# Designing a minibinder for a Solobacterium tetraphosphatase

A tryptophan near the end of the chain marks this site on the asymmetrical bis(5'-nucleosyl)-tetraphosphatase from Solobacterium. The rest of the largely helical surface mixes nonpolar and charged side chains.

Target sequence: MKKEKSCGAIVYRKQEGVIQFLLIHQALGHWTFPKGHVEDGETEQQTAYREIIEETGVEVSFEDGFRVVNTYSPKEDTLKDVIFFLAQPIGGHEEPQPSEVSDVRWLTCVEAHAIITYPSDRALLKKAIDHIRLRGDWKEY

Starting minibinder, 77 residues: QEEEEYYGEEEAYAAAQMSPYSQIMTMIILAILRILEELMVILQKNGNYELFEELFKIREKLLDVYDANMEAPYRQQ

The two are predicted to dock like this:
Amino acid sequence: MKKEKSCGAIVYRKQEGVIQFLLIHQALGHWTFPKGHVEDGETEQQTAYREIIEETGVEVSFEDGFRVVNTYSPKEDTLKDVIFFLAQPIGGHEEPQPSEVSDVRWLTCVEAHAIITYPSDRALLKKAIDHIRLRGDWKEY
Amino acid sequence: QEEEEYYGEEEAYAAAQMSPYSQIMTMIILAILRILEELMVILQKNGNYELFEELFKIREKLLDVYDANMEAPYRQQ
Repeated sequence: MKKEKSCGAIVYRKQEGVIQFLLIHQALGHWTFPKGHVEDGETEQQTAYREIIEETGVEVSFEDGFRVVNTYSPKEDTLKDVIFFLAQPIGGHEEPQPSEVSDVRWLTCVEAHAIITYPSDRALLKKAIDHIRLRGDWKEY
Repeated sequence: QEEEEYYGEEEAYAAAQMSPYSQIMTMIILAILRILEELMVILQKNGNYELFEELFKIREKLLDVYDANMEAPYRQQ
């Protein structure tokens, strides 16, 4: 049984009172959160930071207290953990990574729910929303 | 040789696909959710935070129904 590990984040912003989430359209046709494989010597957040900027062009700052693991089998002999953090943009410009990402979008909660391909990513989105509410970030002002 | 043709127990195909009723329900729920989000923006801008919070709770419940219809349309009758 092979083990794989990827790291990424739910990246969100508040734009004119509306919370929006950063989604990517993978070249293979799936809408999901940005993520990618850990490289030698990286921490989980270093991987997430690198993969997010590579895939989307967005620089991020991670929030404390949010770390969610999704586990699945991408093929028969492999088990993959994807670690997700919660983050906000601090720089960069949205630019899809050539050949791997065909589109990058900021979407509202409803838009993200409607477009996300996998049920586990929709469940992840709900956990992020609950966390944002507990910190009070959803409230205006 | 083409993958267009598929076999499966009728129960398996029905369970794996949304029923016509669930498809219509999902479409209606999504339309309501889009309108609800627009209303929530207006309430937030006008400082009606109490009603905003109530609609937030309703949105969360409708998203749960949306997800349930997408994931297991026949198993949740």

None of these binders has been made or tested, so all structures and binding effects are predictions. Each variant is built from, and compared with, the best design so far, called the reference. Replacements always refer to the binder.

## V41F and D67W

Q: Is the V41F/D67W variant an improvement over the reference for binding the target?

A: No, it is a large predicted step backward. Binder Val41 rests on target Val18, while binder Asp67 hydrogen-bonds to target His113 and forms salt bridges with Arg122 and Lys126. The variant cannot be placed reliably. Tryptophan cannot supply the lost charge, though added bulk at 41 may also matter.

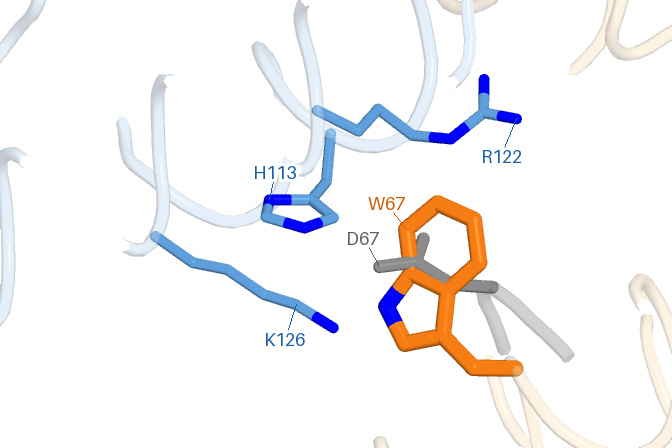
D67W overlaid on the reference pose, with the old side chain gray, the new one orange, and target His113, Arg122 and Lys126 blue. These views use one predicted model apiece and draw its polar contacts as dashes; the text counts only contacts that most of the models share.

## R59N and M70F

Q: Consider R59N with M70F. Does the pair raise, lower or preserve binding?

A: It lowers predicted binding sharply. Binder Arg59 lies against target Cys109, and binder Met70 only grazes target Arg122. No dependable binding arrangement emerges afterward. Asparagine may be too short to reach the cysteine, but these modest contacts hardly explain so large a loss.

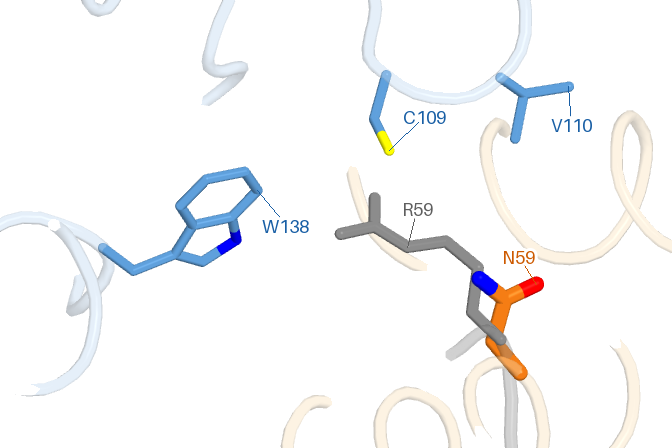
R59N overlaid on the reference pose, near target Cys109, Val110 and Trp138.

## L30V and E71A

Q: How would L30V and E71A change the binder's engagement with the target?

A: They greatly weaken modelled engagement. Leu30, in the binder's second helix, covers target Ala114, and binder loop residue Glu71 touches target Pro119. Both replacements shorten the side chain, which may leave gaps, and the binder's position becomes uncertain.

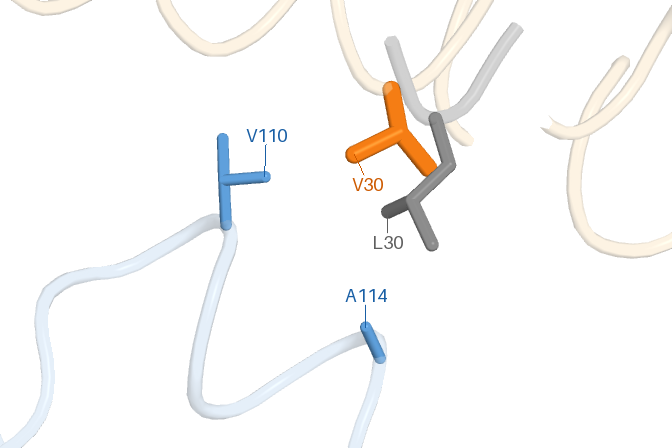
L30V beside target Val110 and Ala114.

## F56M and R59K

Q: Do F56M and R59K hurt or help binding?

A: They are predicted to hurt. Phe56, in the binder's third helix, nestles among target Ile129, Arg133 and Trp138, whereas Met56 reaches only Arg133. Binder Lys59 keeps the contact with target Cys109 and adds Tyr141. The binder shifts, and its Glu60 takes over from Glu53 in pairing with target Arg133. Losing the broad aromatic ring is a plausible cause.

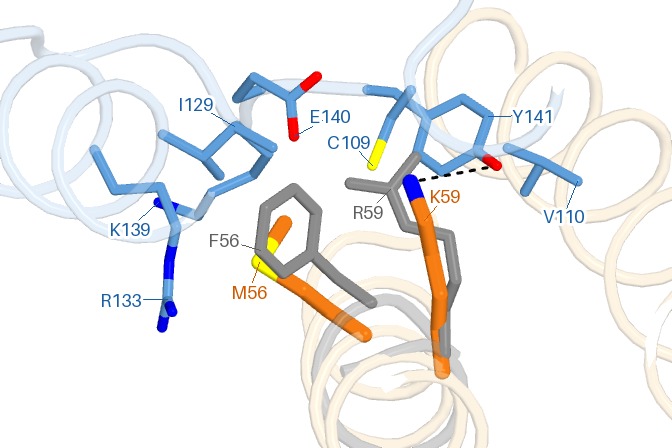
F56M and R59K with target residues including Cys109, Ile129, Arg133 and Tyr141.

## E60F and L63S

Q: Does the E60F/L63S variant improve on the reference?

A: No, computed binding is far worse. Binder Glu60 sits near the like charge of target Asp130, and binder Leu63 leans on target His113. Although the variant removes that repulsion, it finds no convincing fit. Serine may give up too much nonpolar surface, or phenylalanine may be awkward at 60.

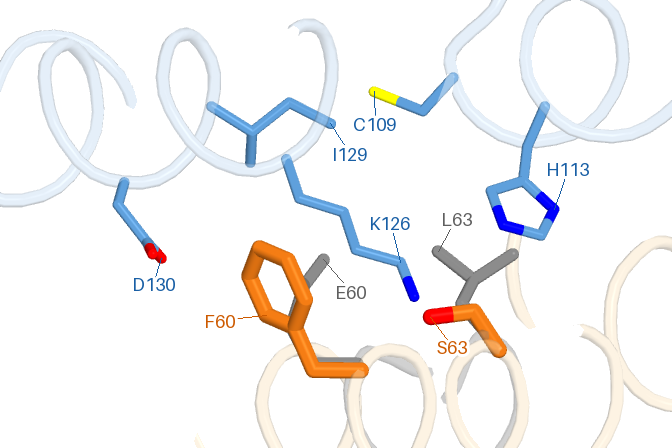
E60F and L63S with target residues including His113, Ile129 and Asp130.

## E53I and E71K

Q: Consider E53I with E71K. Is binding raised, lowered or preserved?

A: It is expected to be much lower. Binder Glu53 forms a salt bridge with target Arg133, which isoleucine cannot do. E71K reverses a charge next to target Pro119. Either change could be why the complex is no longer well defined.

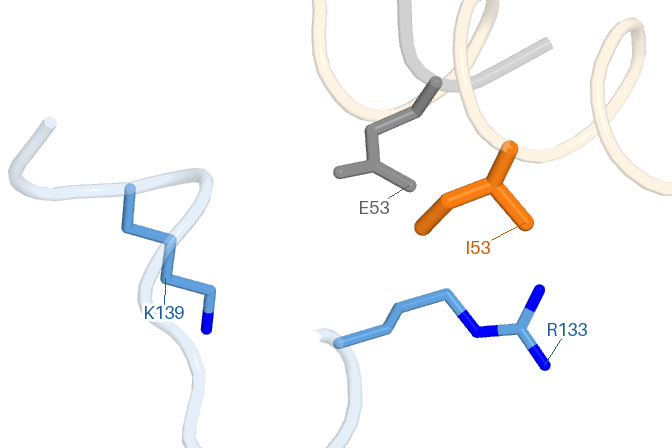
E53I beside target Arg133 and Lys139.

## Q44D and E71L

Q: How would Q44D and E71L change engagement?

A: They weaken predicted engagement. Binder Gln44 touches target Gly17 and Glu140, while Asp44 instead forms a salt bridge with target Lys14 and meets Trp138. Binder Leu71 has no lasting contact. The binder moves, gaining some contacts but separating its Phe56, Arg59 and Asp64 from target Trp138, Cys109 and Lys126, respectively. The gains apparently fail to repay those losses.

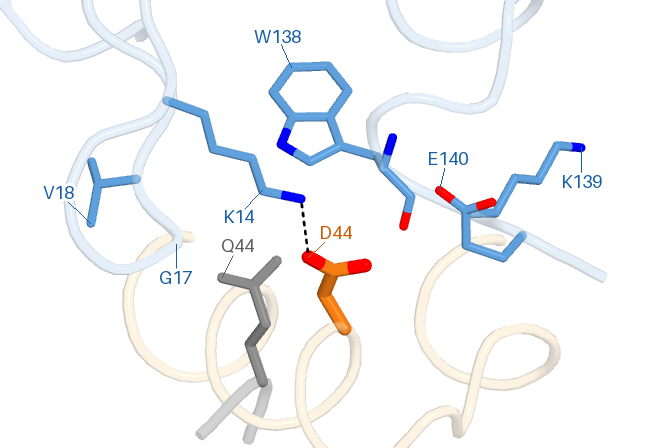
Q44D with target residues including Lys14, Gly17, Trp138 and Glu140.

## Q44K and F56E

Q: Does Q44K with F56E hurt or help binding?

A: It hurts badly in the prediction, leaving no reliable placement. F56E puts a charge where the ring met target Ile129, Arg133 and Trp138, and shielding a charge from water is costly. Binder Lys44 may also be repelled by target Lys14.

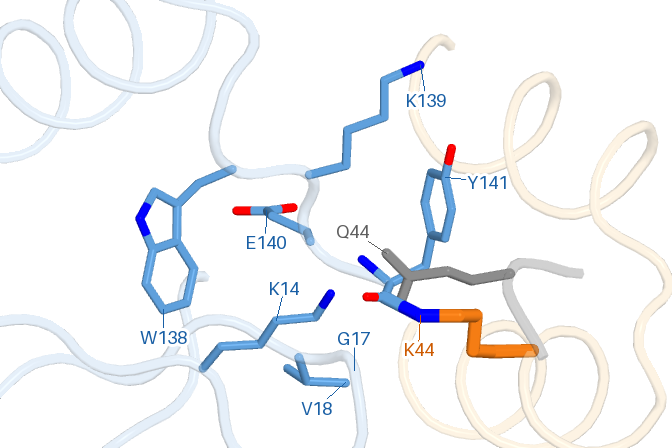
Q44K with target residues including Lys14, Gly17 and Glu140.

## D67Y and E71V

Q: Is the D67Y/E71V variant an improvement over the reference?

A: No, it is a major predicted setback, with an unresolved binding geometry. Binder Tyr67 cannot reproduce the aspartate's salt bridges to target Arg122 and Lys126. That seems a likely cost, although E71V also alters the residue that touched target Pro119.

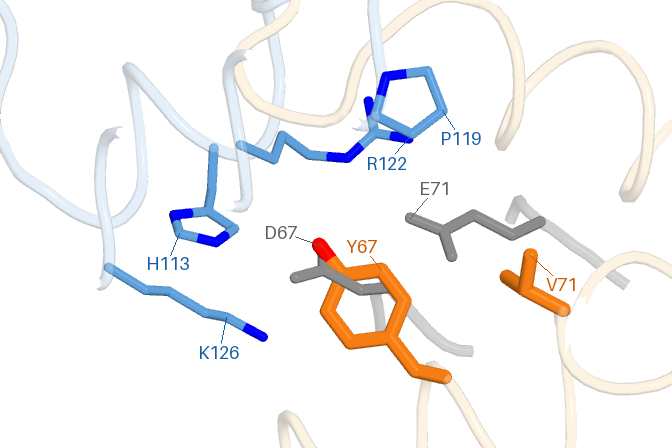
D67Y and E71V overlaid on the reference pose, near target His113, Pro119, Arg122 and Lys126.

## E53Y and M70Y

Q: Consider E53Y with M70Y. Do they raise, lower or preserve binding?

A: They lower computed binding steeply. Binder position 53 loses the charge that pairs with target Arg133, and a ring replaces the methionine that brushed target Arg122. Without a trustworthy model of the complex, neither effect can be singled out.

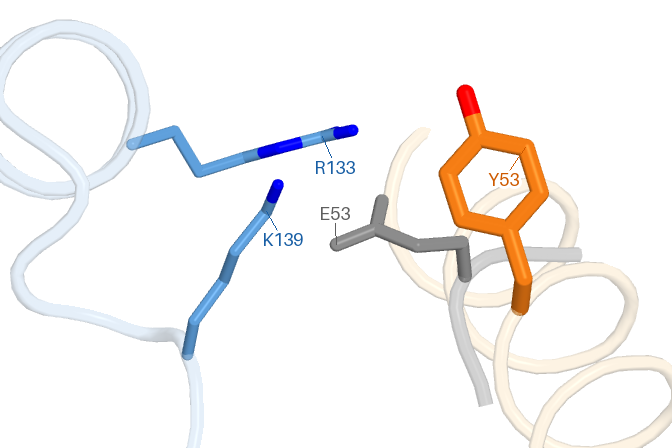
E53Y overlaid on the reference pose, near target Arg133 and Lys139.

## D67N and M70K

Q: How would D67N and M70K alter engagement?

A: They severely weaken modelled engagement, and the binder has no clear position. Asparagine keeps roughly the shape of binder Asp67 without its charge, suggesting that charge matters beside target Arg122 and Lys126. However, binder Lys70 brings a positive charge toward the same patch and may share the blame.

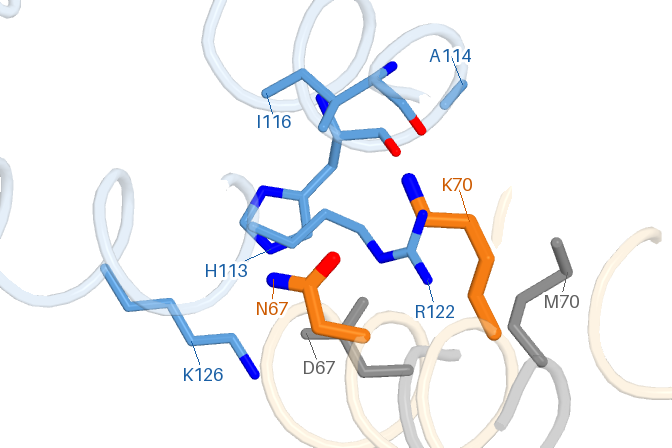
D67N and M70K overlaid on the reference pose, with target residues including His113, Arg122 and Lys126.

## E60M and L63F

Q: Do E60M and L63F hurt or help binding?

A: They are predicted to help. Binder Met60 removes the repulsion with target Asp130 and lies along Lys126 and Ile129. Where binder Leu63 met only target His113, Phe63 also reaches Cys109, Val110 and Lys126. Binder Tyr66 moves from target Ala114 to His113.

Fuller nonpolar packing and relief of the charge conflict probably both contribute, since even a lysine offers a hydrocarbon stem to pack against. The contrast with E60F/L63S suggests that removing the acid does not guarantee a gain. Both replacements carry forward into the new reference.

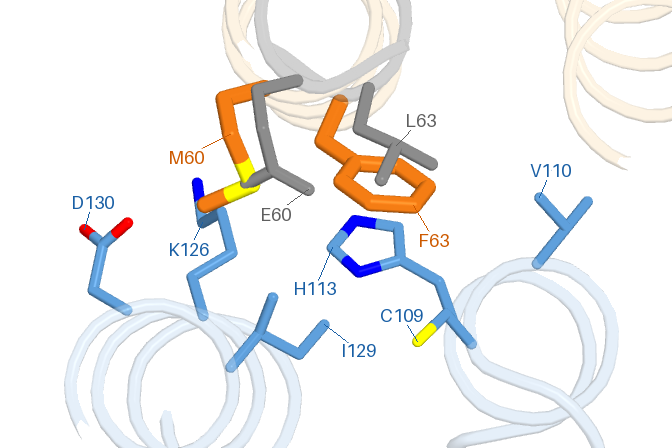
L63F and E60M among target Cys109, Val110, His113, Lys126, Ile129 and Asp130.

## Q44K and E53Y

Q: Is the Q44K/E53Y variant an improvement over the new reference?

A: No, it is a predicted step backward. In this reference, binder Gln44 hydrogen-bonds to the backbone of target Trp138. Lys44 bonds to the backbone of target Lys139 instead and touches Tyr141, but sits near the positive Lys14. Binder Tyr53 trades its salt bridge for packing against target Arg133 and Trp138, while binder Phe56 loses that tryptophan. Poorer charge matching may outweigh the new packing.

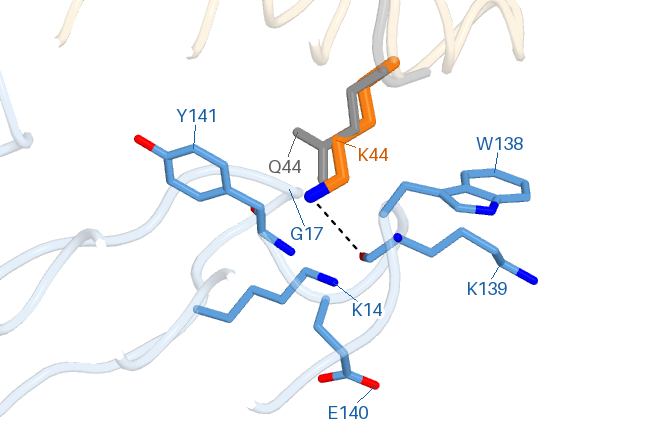
Q44K with target residues including Lys14, Trp138, Lys139 and Tyr141.

## E37L and F63L

Q: Consider E37L with F63L. Does binding rise, fall or hold?

A: Predicted binding falls a long way, and no credible complex remains. Binder Glu37 hydrogen-bonds to target Thr108 and the backbone of Cys109 and Val110, which a leucine side chain cannot do. F63L gives up the ring's wider reach, but the starting design docked with leucine there, making E37L the stronger suspect.

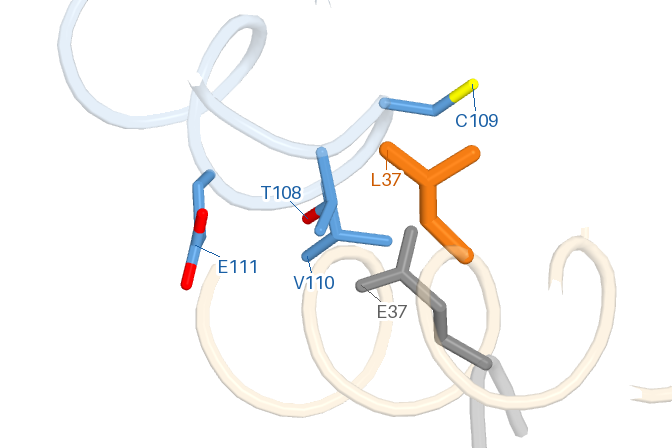
E37L overlaid on the reference pose, near target Thr108, Cys109, Val110 and Glu111.

## E2K and E37D

Q: How would E2K and E37D change engagement?

A: They greatly weaken computed engagement. Binder Asp37 keeps its charge and still touches target Val110, but loses the hydrogen bonds. In the binder's first helix, Lys2 loses the contact Glu2 made with target Gly36. A new salt bridge between binder Glu53 and target Lys139 does not compensate. Aspartate, a carbon shorter than glutamate, probably lacks the necessary reach, though E2K may contribute.

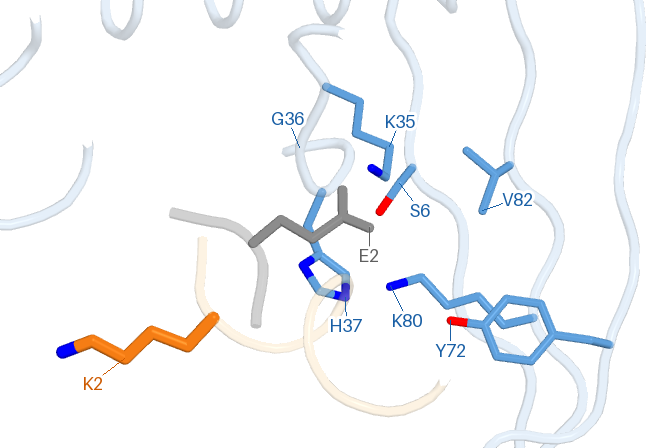
E2K with target residues including Lys35, Gly36, His37 and Lys80.

## E3W and Y66H

Q: Do E3W and Y66H hurt or help binding?

A: They help, according to the prediction. Binder Tyr66 rested against target His113 and Arg122, whereas His66 both touches and hydrogen-bonds to His113. Binder Glu3 only skimmed the target, and Trp3 makes no persistent contact. Binder Tyr49 gains target Lys139, while binder Asp67 and Glu71 lose their packing against target Arg122 and Pro119, respectively. The new hydrogen bond is the most plausible benefit, although Y66H is never tried alone. Both replacements are kept.

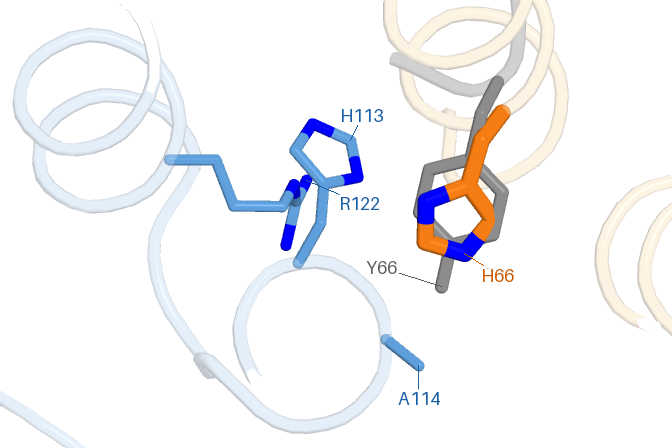
Y66H beside target His113, Ala114 and Arg122.

## The design with E3W, E60M, L63F and Y66H

The best design overall carries these four replacements. It is predicted to bind far better than the start, through a confidently modelled interface.

Final sequence: QEWEEYYGEEEAYAAAQMSPYSQIMTMIILAILRILEELMVILQKNGNYELFEELFKIRMKLFDVHDANMEAPYRQQ

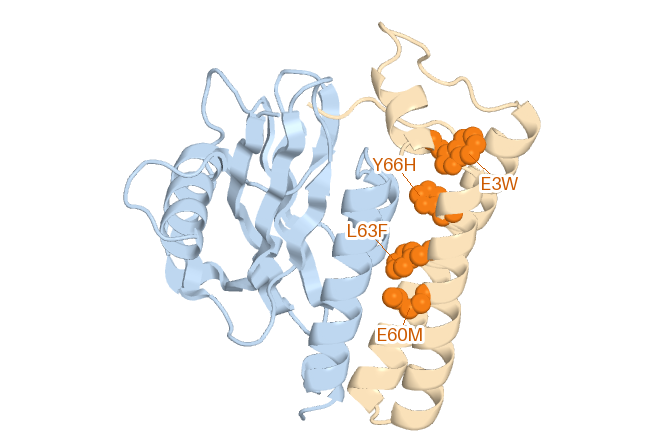
The final complex, with the target pale blue, the binder pale orange, and the E3W, E60M, L63F and Y66H side chains as orange spheres.

## What this target wants from a binder

The predictions favor a nonpolar core on the binder's second and third helices. Binder Leu30 and Leu33 cover target Ala114 and Val110, and binder Phe52 and Phe56 meet target Trp138. A flexible methionine at 60 and an aromatic ring at 63 extend this packing toward target Lys126 and His113.

Around that core, they favor well-matched polar groups. A full-length glutamate at binder position 37 reaches target Thr108 and the adjoining backbone. Acids at binder positions 53, 64 and 67 complement the target's Arg133, Lys126 and Arg122. Binder Gln44 hydrogen-bonds to the backbone of target Trp138, and binder His66 to target His113.

Because replacements come in pairs, advice on single positions is an inference. Within that limit, the predictions argue against shrinking binder residues 30, 37 or 63, removing the ring at 56, placing a charge at 44, or neutralizing 53 or 67.